Substitutions in a minibinder against a four-helix bundle copper-binding protein

The starting design, a 66-residue helical minibinder, lay with its first and third helices against a four-helix bundle copper-binding protein from Actinomycetota.

Target sequence, possibly one domain of the protein: MKEECADACLSEENVAELVKCVRTNLDCADICDTTGRVLSRHTGYDANLTRATLEACAAACKACGDACAEHAGMHEHCRVCAEACRRCEEACRELINALG

Starting design: MREFIERLVENFEEIAEELAEDFPEEAEEFFEELEEIREDPDPDLSTLMDLVRNQAMIAAFIARNQ

Here is the predicted structure of the unmutated complex.
């Protein structure tokens, strides 16, 4: 599945874009993992830290969604990644708003 | 708040269903969390935080396995 997207991007002209796309996907994955761990904690809640974490997650999801959409026009699994990132971005922004 | 939560739950279910084709065990865990959230009789900010956590974890999984 993910090799198919990488194979399409391995054309000679797109190697630099592939490196950026992979970096963006990895950054998004790491930031989303961190956000989930922060949101799972019940003691020592810090509203400023939580808000900052959500803002980073929203930004990472926006970047990942845009990157996946640009490369996913040919593959459904890349489109699913773009959709998941866009929905996660929306969820983060809604929680930021709810935090006030 | 309930209307926001219901809309997000529906979005999660759609993505979890697509995930289930390749990763059924992980999808089931996400579905179970969604059911617990849906069964919450008095949803509040904590419920929304749990939902956002679930969405963040599924997005991380999909991005890492792309």
């Amino acid at each position: 599945m993910k090799e198919e997207c990488a194979d399409a991007c391995l054309s000679e002209e797109n190697v630099a874009e592939l490196v950026k796309c992979v970096r963006t996907n990895l950054d998004c994955a790491d930031i989303c993992d961190t956000t989930g761990r922060v949101l799972s904690r019940h003691t020592g809640y810090d509203a400023n830290l939580t808000r900052a974490t959500l803002e980073a997650c929203a930004a990472a999801c926006k970047a990942c969604g845009d990157a996946c959409a640009e490369h996913a026009g040919m593959h459904e699994h890349c489109r699913v990644c773009a959709e998941a990132c866009r929905r996660c971005e929306e969820a983060c922004r809604e929680l930021i708003n709810a935090l006030g | 708040m309930r209307e926001f939560i219901e809309r997000l739950v529906e979005n999660f279910e759609e993505i979890a269903e697509e995930l289930a084709e390749d990763f059924p065990e992980e999808a089931e865990e996400f579905f179970e969390e969604l059911e617990e959230i849906r069964e919450d009789p008095d949803p509040d900010l904590s419920t929304l935080m749990d939902l956002v956590r679930n969405q963040a974890m599924i997005a991380a999984f999909i991005a890492r396995n792309q």

Helix 3 ran along a largely nonpolar strip of the target that included Ala29, Cys32, Leu39, Cys88, Ala91, Cys92 and Leu95. Helix 1 covered the more charged flank, where binder Arg7 paired with target Glu90 and Glu94, and binder Glu14 with target Arg87. All structures and outcomes here came from computation, and none was measured in an experiment. Every substitution was in the binder, and each variant was built on the best design so far and compared with it.

1. E14F/V52L/R53F replaced a salt bridge to target Arg87, a valine resting on target Leu39, Ala91, Cys92 and Leu95, and an arginine lying over target Gly36, Leu39 and Ser40. The combination was predicted to weaken binding greatly. No reliable pose emerged. Two bulkier hydrophobic groups side by side may have crowded helix 3 off the target.

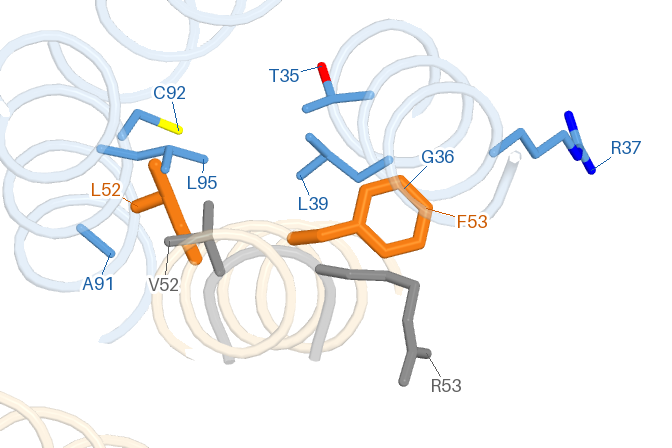
V52L and R53F overlaid on the earlier pose near target Gly36, Leu39 and Leu95, with old side chains gray, new ones orange and target residues blue. The close-ups each come from a single predicted structure, whose polar contacts are dashed; some don't hold up in repeat predictions, and the text doesn't count them.

2. A60G/N65F removed a methyl group that touched target Ala29 and Cys32 and replaced an asparagine with no steady partner. Predicted binding was essentially unchanged, and the starting design stayed. Gly60 and Phe65 only grazed the target, while binder Ala63 reached target Ala29 and binder Gln66 hydrogen-bonded to target His77, perhaps making up for the methyl.

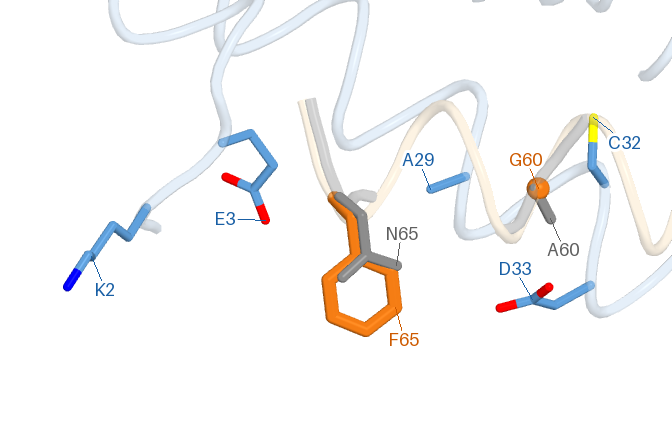
A60G and N65F with target Ala29, Cys32 and Asp33.

3. L8K/E18K put lysines where helix 1 had touched target Ala91 and Val80. By the score the variant was level with the starting design, and it was not kept. Lys8 paired with target Glu90 and Glu94, but binder Arg7 lost those same partners, so salt bridges seem merely to have been traded. Lys18 still lay on Val80 and also paired with target Glu83.

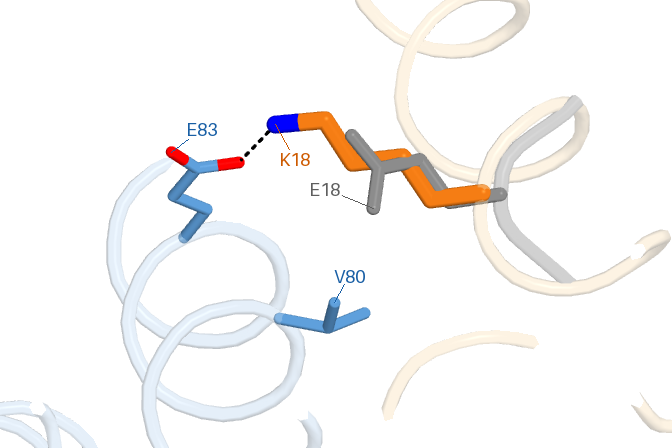
E18K with target Val80 and Glu83.

4. D42E lengthened a binder loop residue that had no steady contact with the target. It made no real difference to predicted binding and was dropped. The glutamate found no partner either, as might be expected away from the interface.

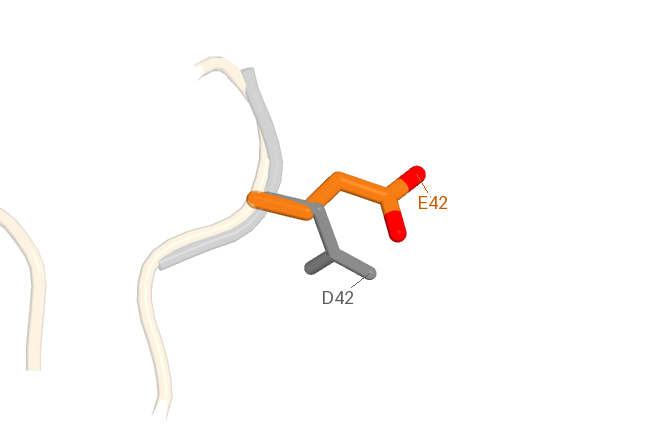
D42E, with no target residue close enough to be drawn.

5. F4V/E14W changed a phenylalanine that only brushed target Glu94 and the glutamate bridged to target Arg87. This pair was predicted to strengthen binding and became the best design so far. Val4 settled against Glu94, Trp14 lay on target Glu83 and Arg87, and binder Asn11 gained a hydrogen bond to target Glu90. An indole can cover the aliphatic stems of charged residues, which may have outweighed the salt bridge, although neither substitution was tested alone.

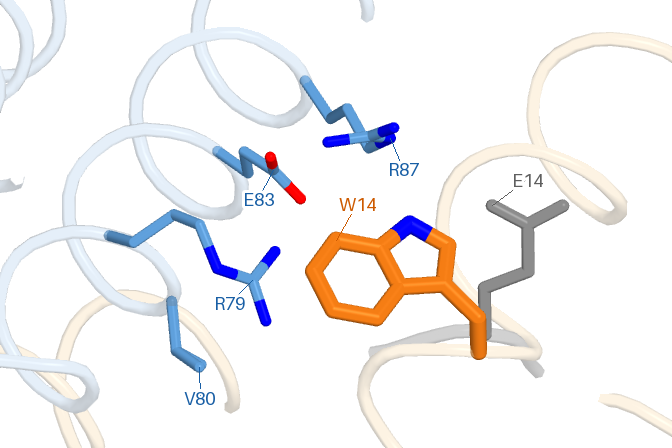
E14W with target Arg79, Val80, Glu83 and Arg87.

6. W14E/V52I took the tryptophan off target Glu83 and Arg87 and enlarged the valine seated among target Leu39, Ala91, Cys92 and Leu95. The variant was inferior by the score. Glu14 recovered its bridge to Arg87, but Ile52 no longer reached Cys92, and binder Asn11 lost its bond to target Glu90. Either the missing indole or a poorer fit at 52 could have been responsible.

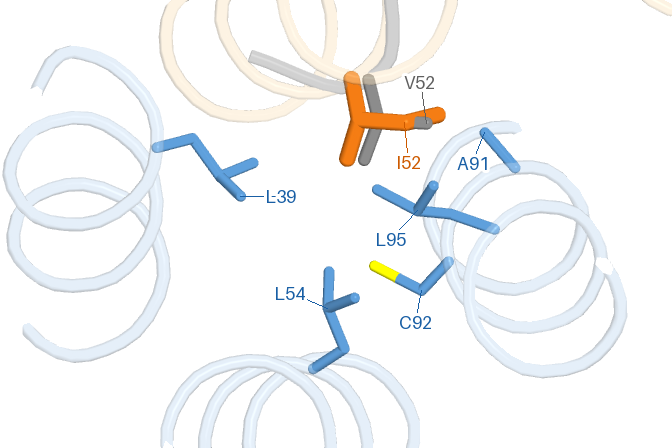
V52I with target Leu39, Ala91, Cys92 and Leu95.

7. L8K/A56F altered the leucine on target Glu90 and Ala91 and the alanine against target Cys32 and Thr35. Predicted binding weakened sharply, and the complex could not be modelled with confidence. Since Lys8 had been tolerated in variant 3, the likelier cause was a phenyl ring forced between closely approaching helices.

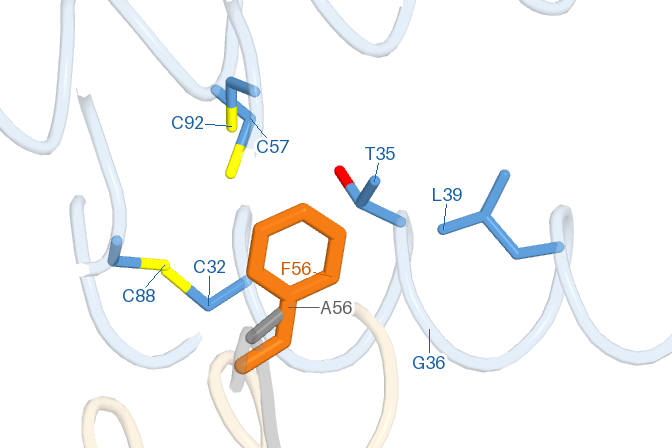
A56F with target Cys32, Thr35, Gly36 and Cys88.

8. N11Y/M49I/A60L changed the asparagine held by target Arg87 and Glu90, the methionine on target Tyr45 and Leu95, and the alanine on target Ala29, Cys32 and Asp33. The result was far inferior by the score, with no dependable pose. Added bulk at 11 or 60 was a plausible cause, but the three effects could not be separated.

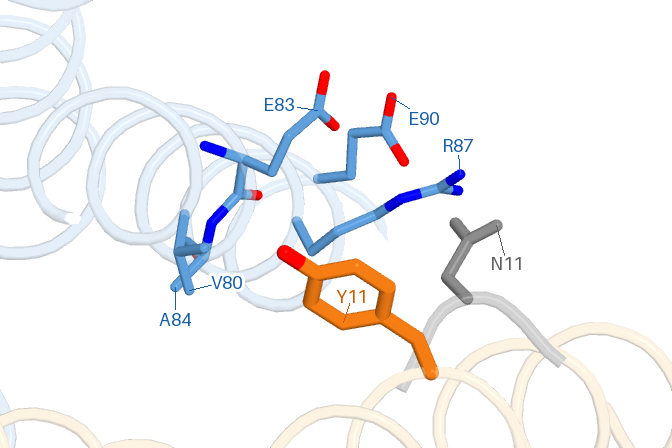
N11Y with target Glu83, Arg87 and Glu90.

9. N11D/W14F/A56K acted on the hydrogen bond to target Glu90, the ring over target Glu83 and Arg87, and the methyl against target Cys32 and Thr35. A large loss of binding was predicted, and no convincing complex formed. Asp11 would have faced Glu90 with a like charge, and Lys56 would have brought a long, charged chain into a tight nonpolar site. Either might have sufficed.

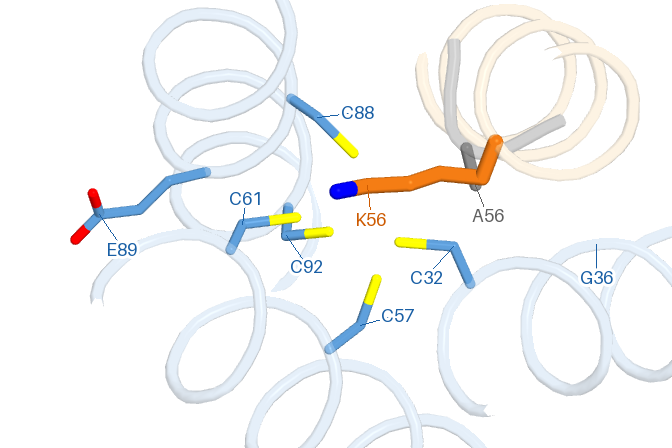
A56K overlaid on the earlier pose, with target Cys32, Gly36, Cys88 and Cys92.

10. F12Y/L48I/R53E involved a phenylalanine without steady target contacts, the leucine on target Leu95, and the arginine across target Gly36, Leu39 and Ser40. Together they were predicted to weaken binding severely, leaving the pose uncertain. Glutamate at 53 shortened the side chain and reversed its charge against an acidic target, though the other two substitutions may also have disturbed packing.

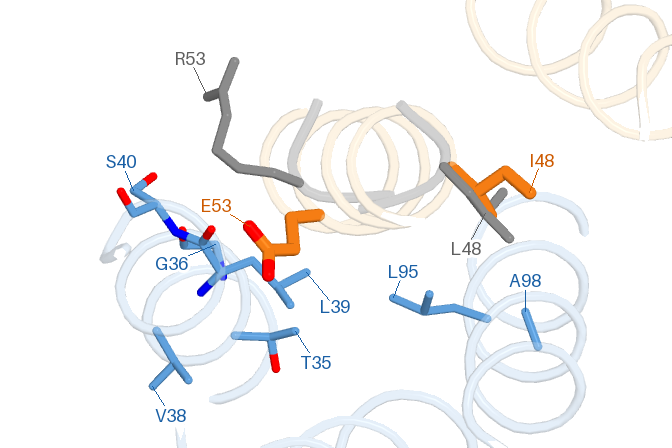
R53E and L48I overlaid on the earlier pose, with target Gly36, Leu39, Ser40 and Leu95.

11. I15V trimmed one carbon from a residue touching target Glu83, Ala84 and Arg87. On its own it was predicted to strengthen binding greatly, and it was carried forward. Val15 touched only Ala84, while binder Arg64 gained a hydrogen bond to the backbone of target Ala29. Two peripheral contacts were lost. The smaller side chain may have let the binder seat better, but the contacts did not explain so large a gain.

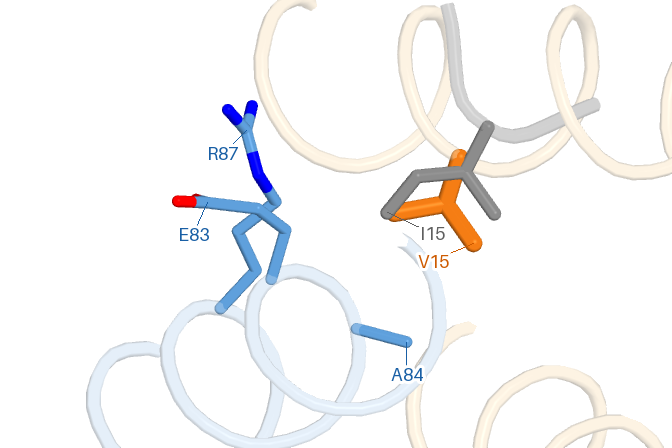
I15V with target Glu83, Ala84 and Arg87.

12. E18D/Q66N shortened the glutamate then contacting target Arg79 and Val80 and the terminal glutamine on target His77, Cys78 and Cys81. By the score this was much inferior. Asp18 kept both partners but sat near the like charge of target Glu83, and binder Trp14 came off Glu83 and target Arg87. Asn66 touched Cys81 and hydrogen-bonded to His77. The disturbance along helix 1 seemed the more probable cause.

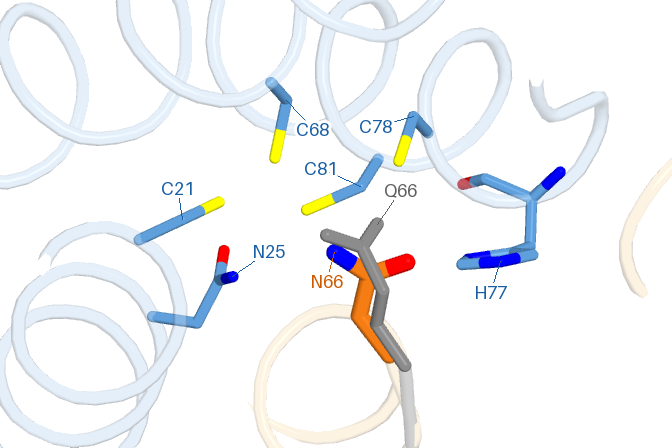
Q66N with target His77, Cys78 and Cys81.

13. L45F/A60R enlarged residues near opposite ends of helix 3, which had touched target Leu99 and target Ala29, Cys32 and Asp33, respectively. Binding was predicted to be much weaker, and no trustworthy pose was found. Despite the nearby acid, arginine probably lacked room at 60, a reading consistent with the earlier glycine and leucine variants but not isolated by any.

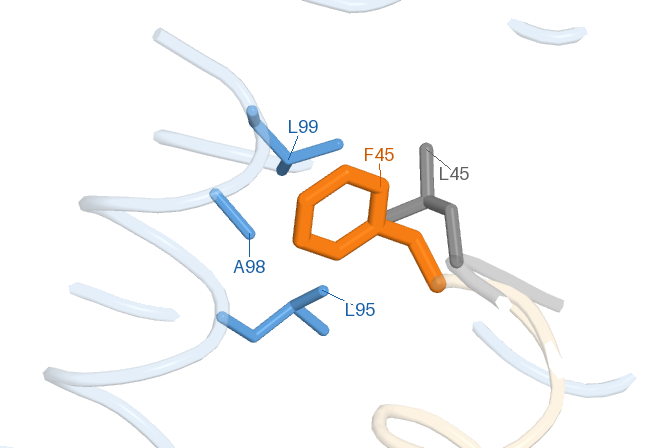
L45F overlaid on the earlier pose, with target Leu95, Ala98 and Leu99.

14. S46D/R53G/Q66N changed a serine with no steady partner, the arginine over target Gly36, Leu39 and Ser40, and the glutamine on target His77, Cys78 and Cys81. The set was predicted to weaken binding. Asp46 reached target His42 and Asn66 bonded to His77, but Gly53 scarcely met the target, and binder Arg7 and Leu8 lost target Glu90. Glycine gave up the arginine's packing and probably loosened the helix too.

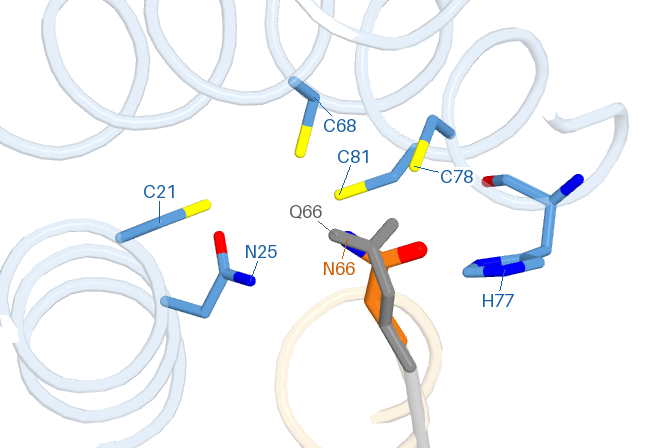
Q66N with target Asn25, His77, Cys78 and Cys81.

15. S46D/Q55H/Q66N repeated the substitutions at the free serine and the terminal glutamine, this time with a change to the glutamine lying on target Arg87, Cys88 and Ala91. The variant was superior by the score and became the best design so far. His55 kept all three neighbours, Asp46 brushed target His42, Asn66 touched target Cys81, and binder Asp50 gained a hydrogen bond to His42. The contrast with variant 14 pointed to keeping Arg53, adding the flat histidine ring, or both.

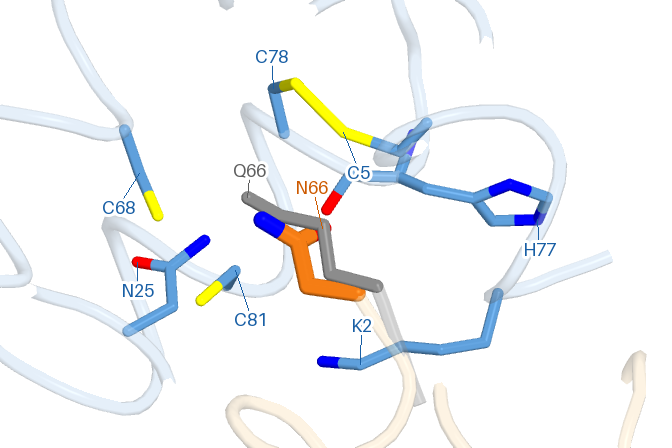
Q66N with target Cys68, His77, Cys78 and Cys81.

16. N11E replaced the asparagine that packed and hydrogen-bonded against target Arg87 and also bonded to target Glu90. This single substitution was predicted to weaken binding drastically, and the pose became unreliable. Glutamate is longer, cannot donate a side-chain hydrogen bond, and would have repelled Glu90. A need for a compact neutral amide would also fit the tyrosine and aspartate variants.

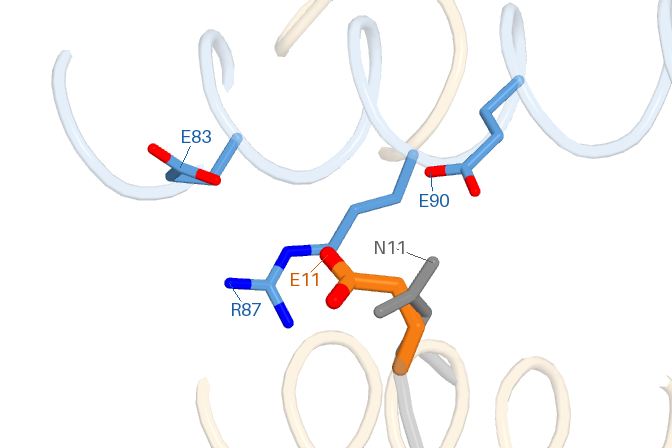
N11E overlaid on the earlier pose, with target Glu83, Arg87 and Glu90.

17. E18D, now alone, shortened the glutamate resting on target Val80 near the like charge of target Glu76. It was far inferior by the score and gave no credible pose, suggesting that it had also driven the loss in variant 12. Lysine had been tolerated here, so a long, helix-friendly side chain probably mattered more than the sign of the charge.

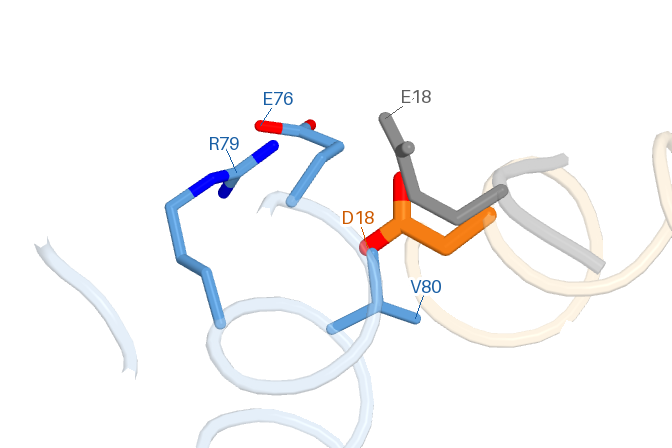
E18D overlaid on the earlier pose, with target Glu76, Arg79 and Val80.

18. M49F put a ring in place of the methionine on target Tyr45 and Leu95. Predicted binding stayed about the same, so methionine was retained. Phe49 spread over target Leu39, His42, Thr50, Leu95 and Leu99, but binder Leu45 lost Leu99 and binder Asp50 lost His42. The ring apparently gained its contacts at its neighbours' expense.

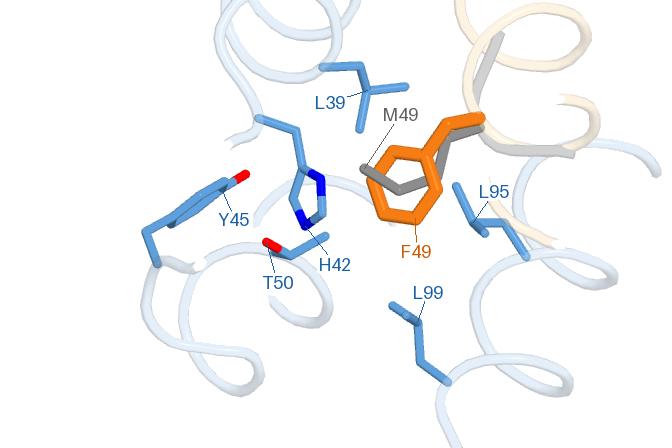
M49F with target Leu39, His42, Tyr45, Leu95 and Leu99.

19. E18F/D50F/A56Y placed aromatics where the binder had touched target Val80, hydrogen-bonded to target His42, and met target Cys32 and Thr35. The prediction was for far weaker binding, without a well-defined complex. As with phenylalanine and lysine, position 56 probably had no room, although the other substitutions could have contributed.

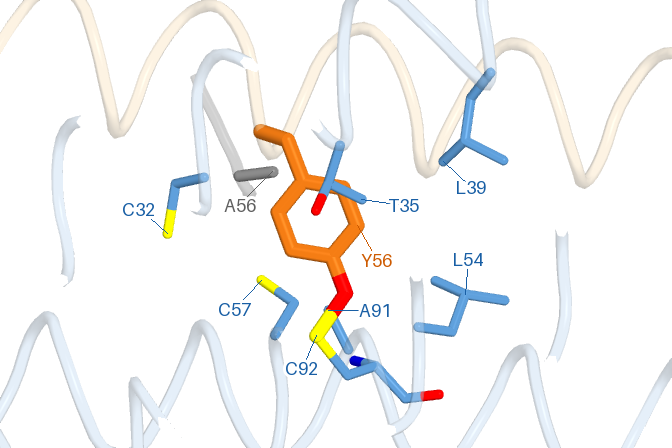
A56Y with target Cys32, Thr35, Leu39 and Cys92.

The best design overall was variant 15, carrying F4V/E14W/I15V/S46D/Q55H/Q66N. It had a confidently modelled interface and was far superior to the start by the score.

Final design: MREVIERLVENFEWVAEELAEDFPEEAEEFFEELEEIREDPDPDLDTLMDLVRNHAMIAAFIARNN

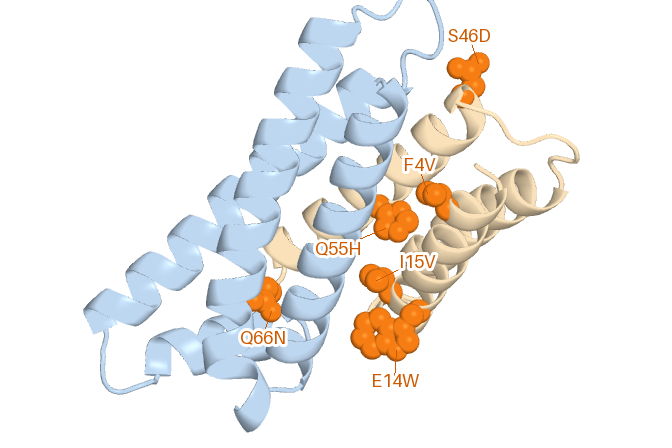
The whole final complex, with the target pale blue, the binder pale orange and side chains that differ from the start as orange spheres.

The predictions favored a close-lying helix 3 with compact side chains: valine at binder position 52 against target Leu39, Ala91, Cys92 and Leu95, and alanines at 56 and 60 over target Cys32. Arg53 across target Gly36 and Ser40 and His55 on target Arg87 and Cys88 flanked this core, and binder Leu45, Leu48 and Met49 covered target Leu95 and Leu99. Every variant that enlarged 52, 56 or 60, or replaced Arg53, was predicted to bind more weakly, though always with other substitutions present.

On helix 1, single substitutions gave firmer evidence. The predictions favored valine over isoleucine at 15 against target Ala84, asparagine over glutamate at 11 beside target Arg87 and Glu90, and glutamate over aspartate at 18 on target Val80. Trp14 across target Glu83 and Arg87 was favored together with Val4, and a basic residue at 7 suited target Glu90 and Glu94. They argued against acid at 11, a short acid at 18 and bulk in the middle of helix 3, while extra contacts that displaced existing ones brought no predicted gain.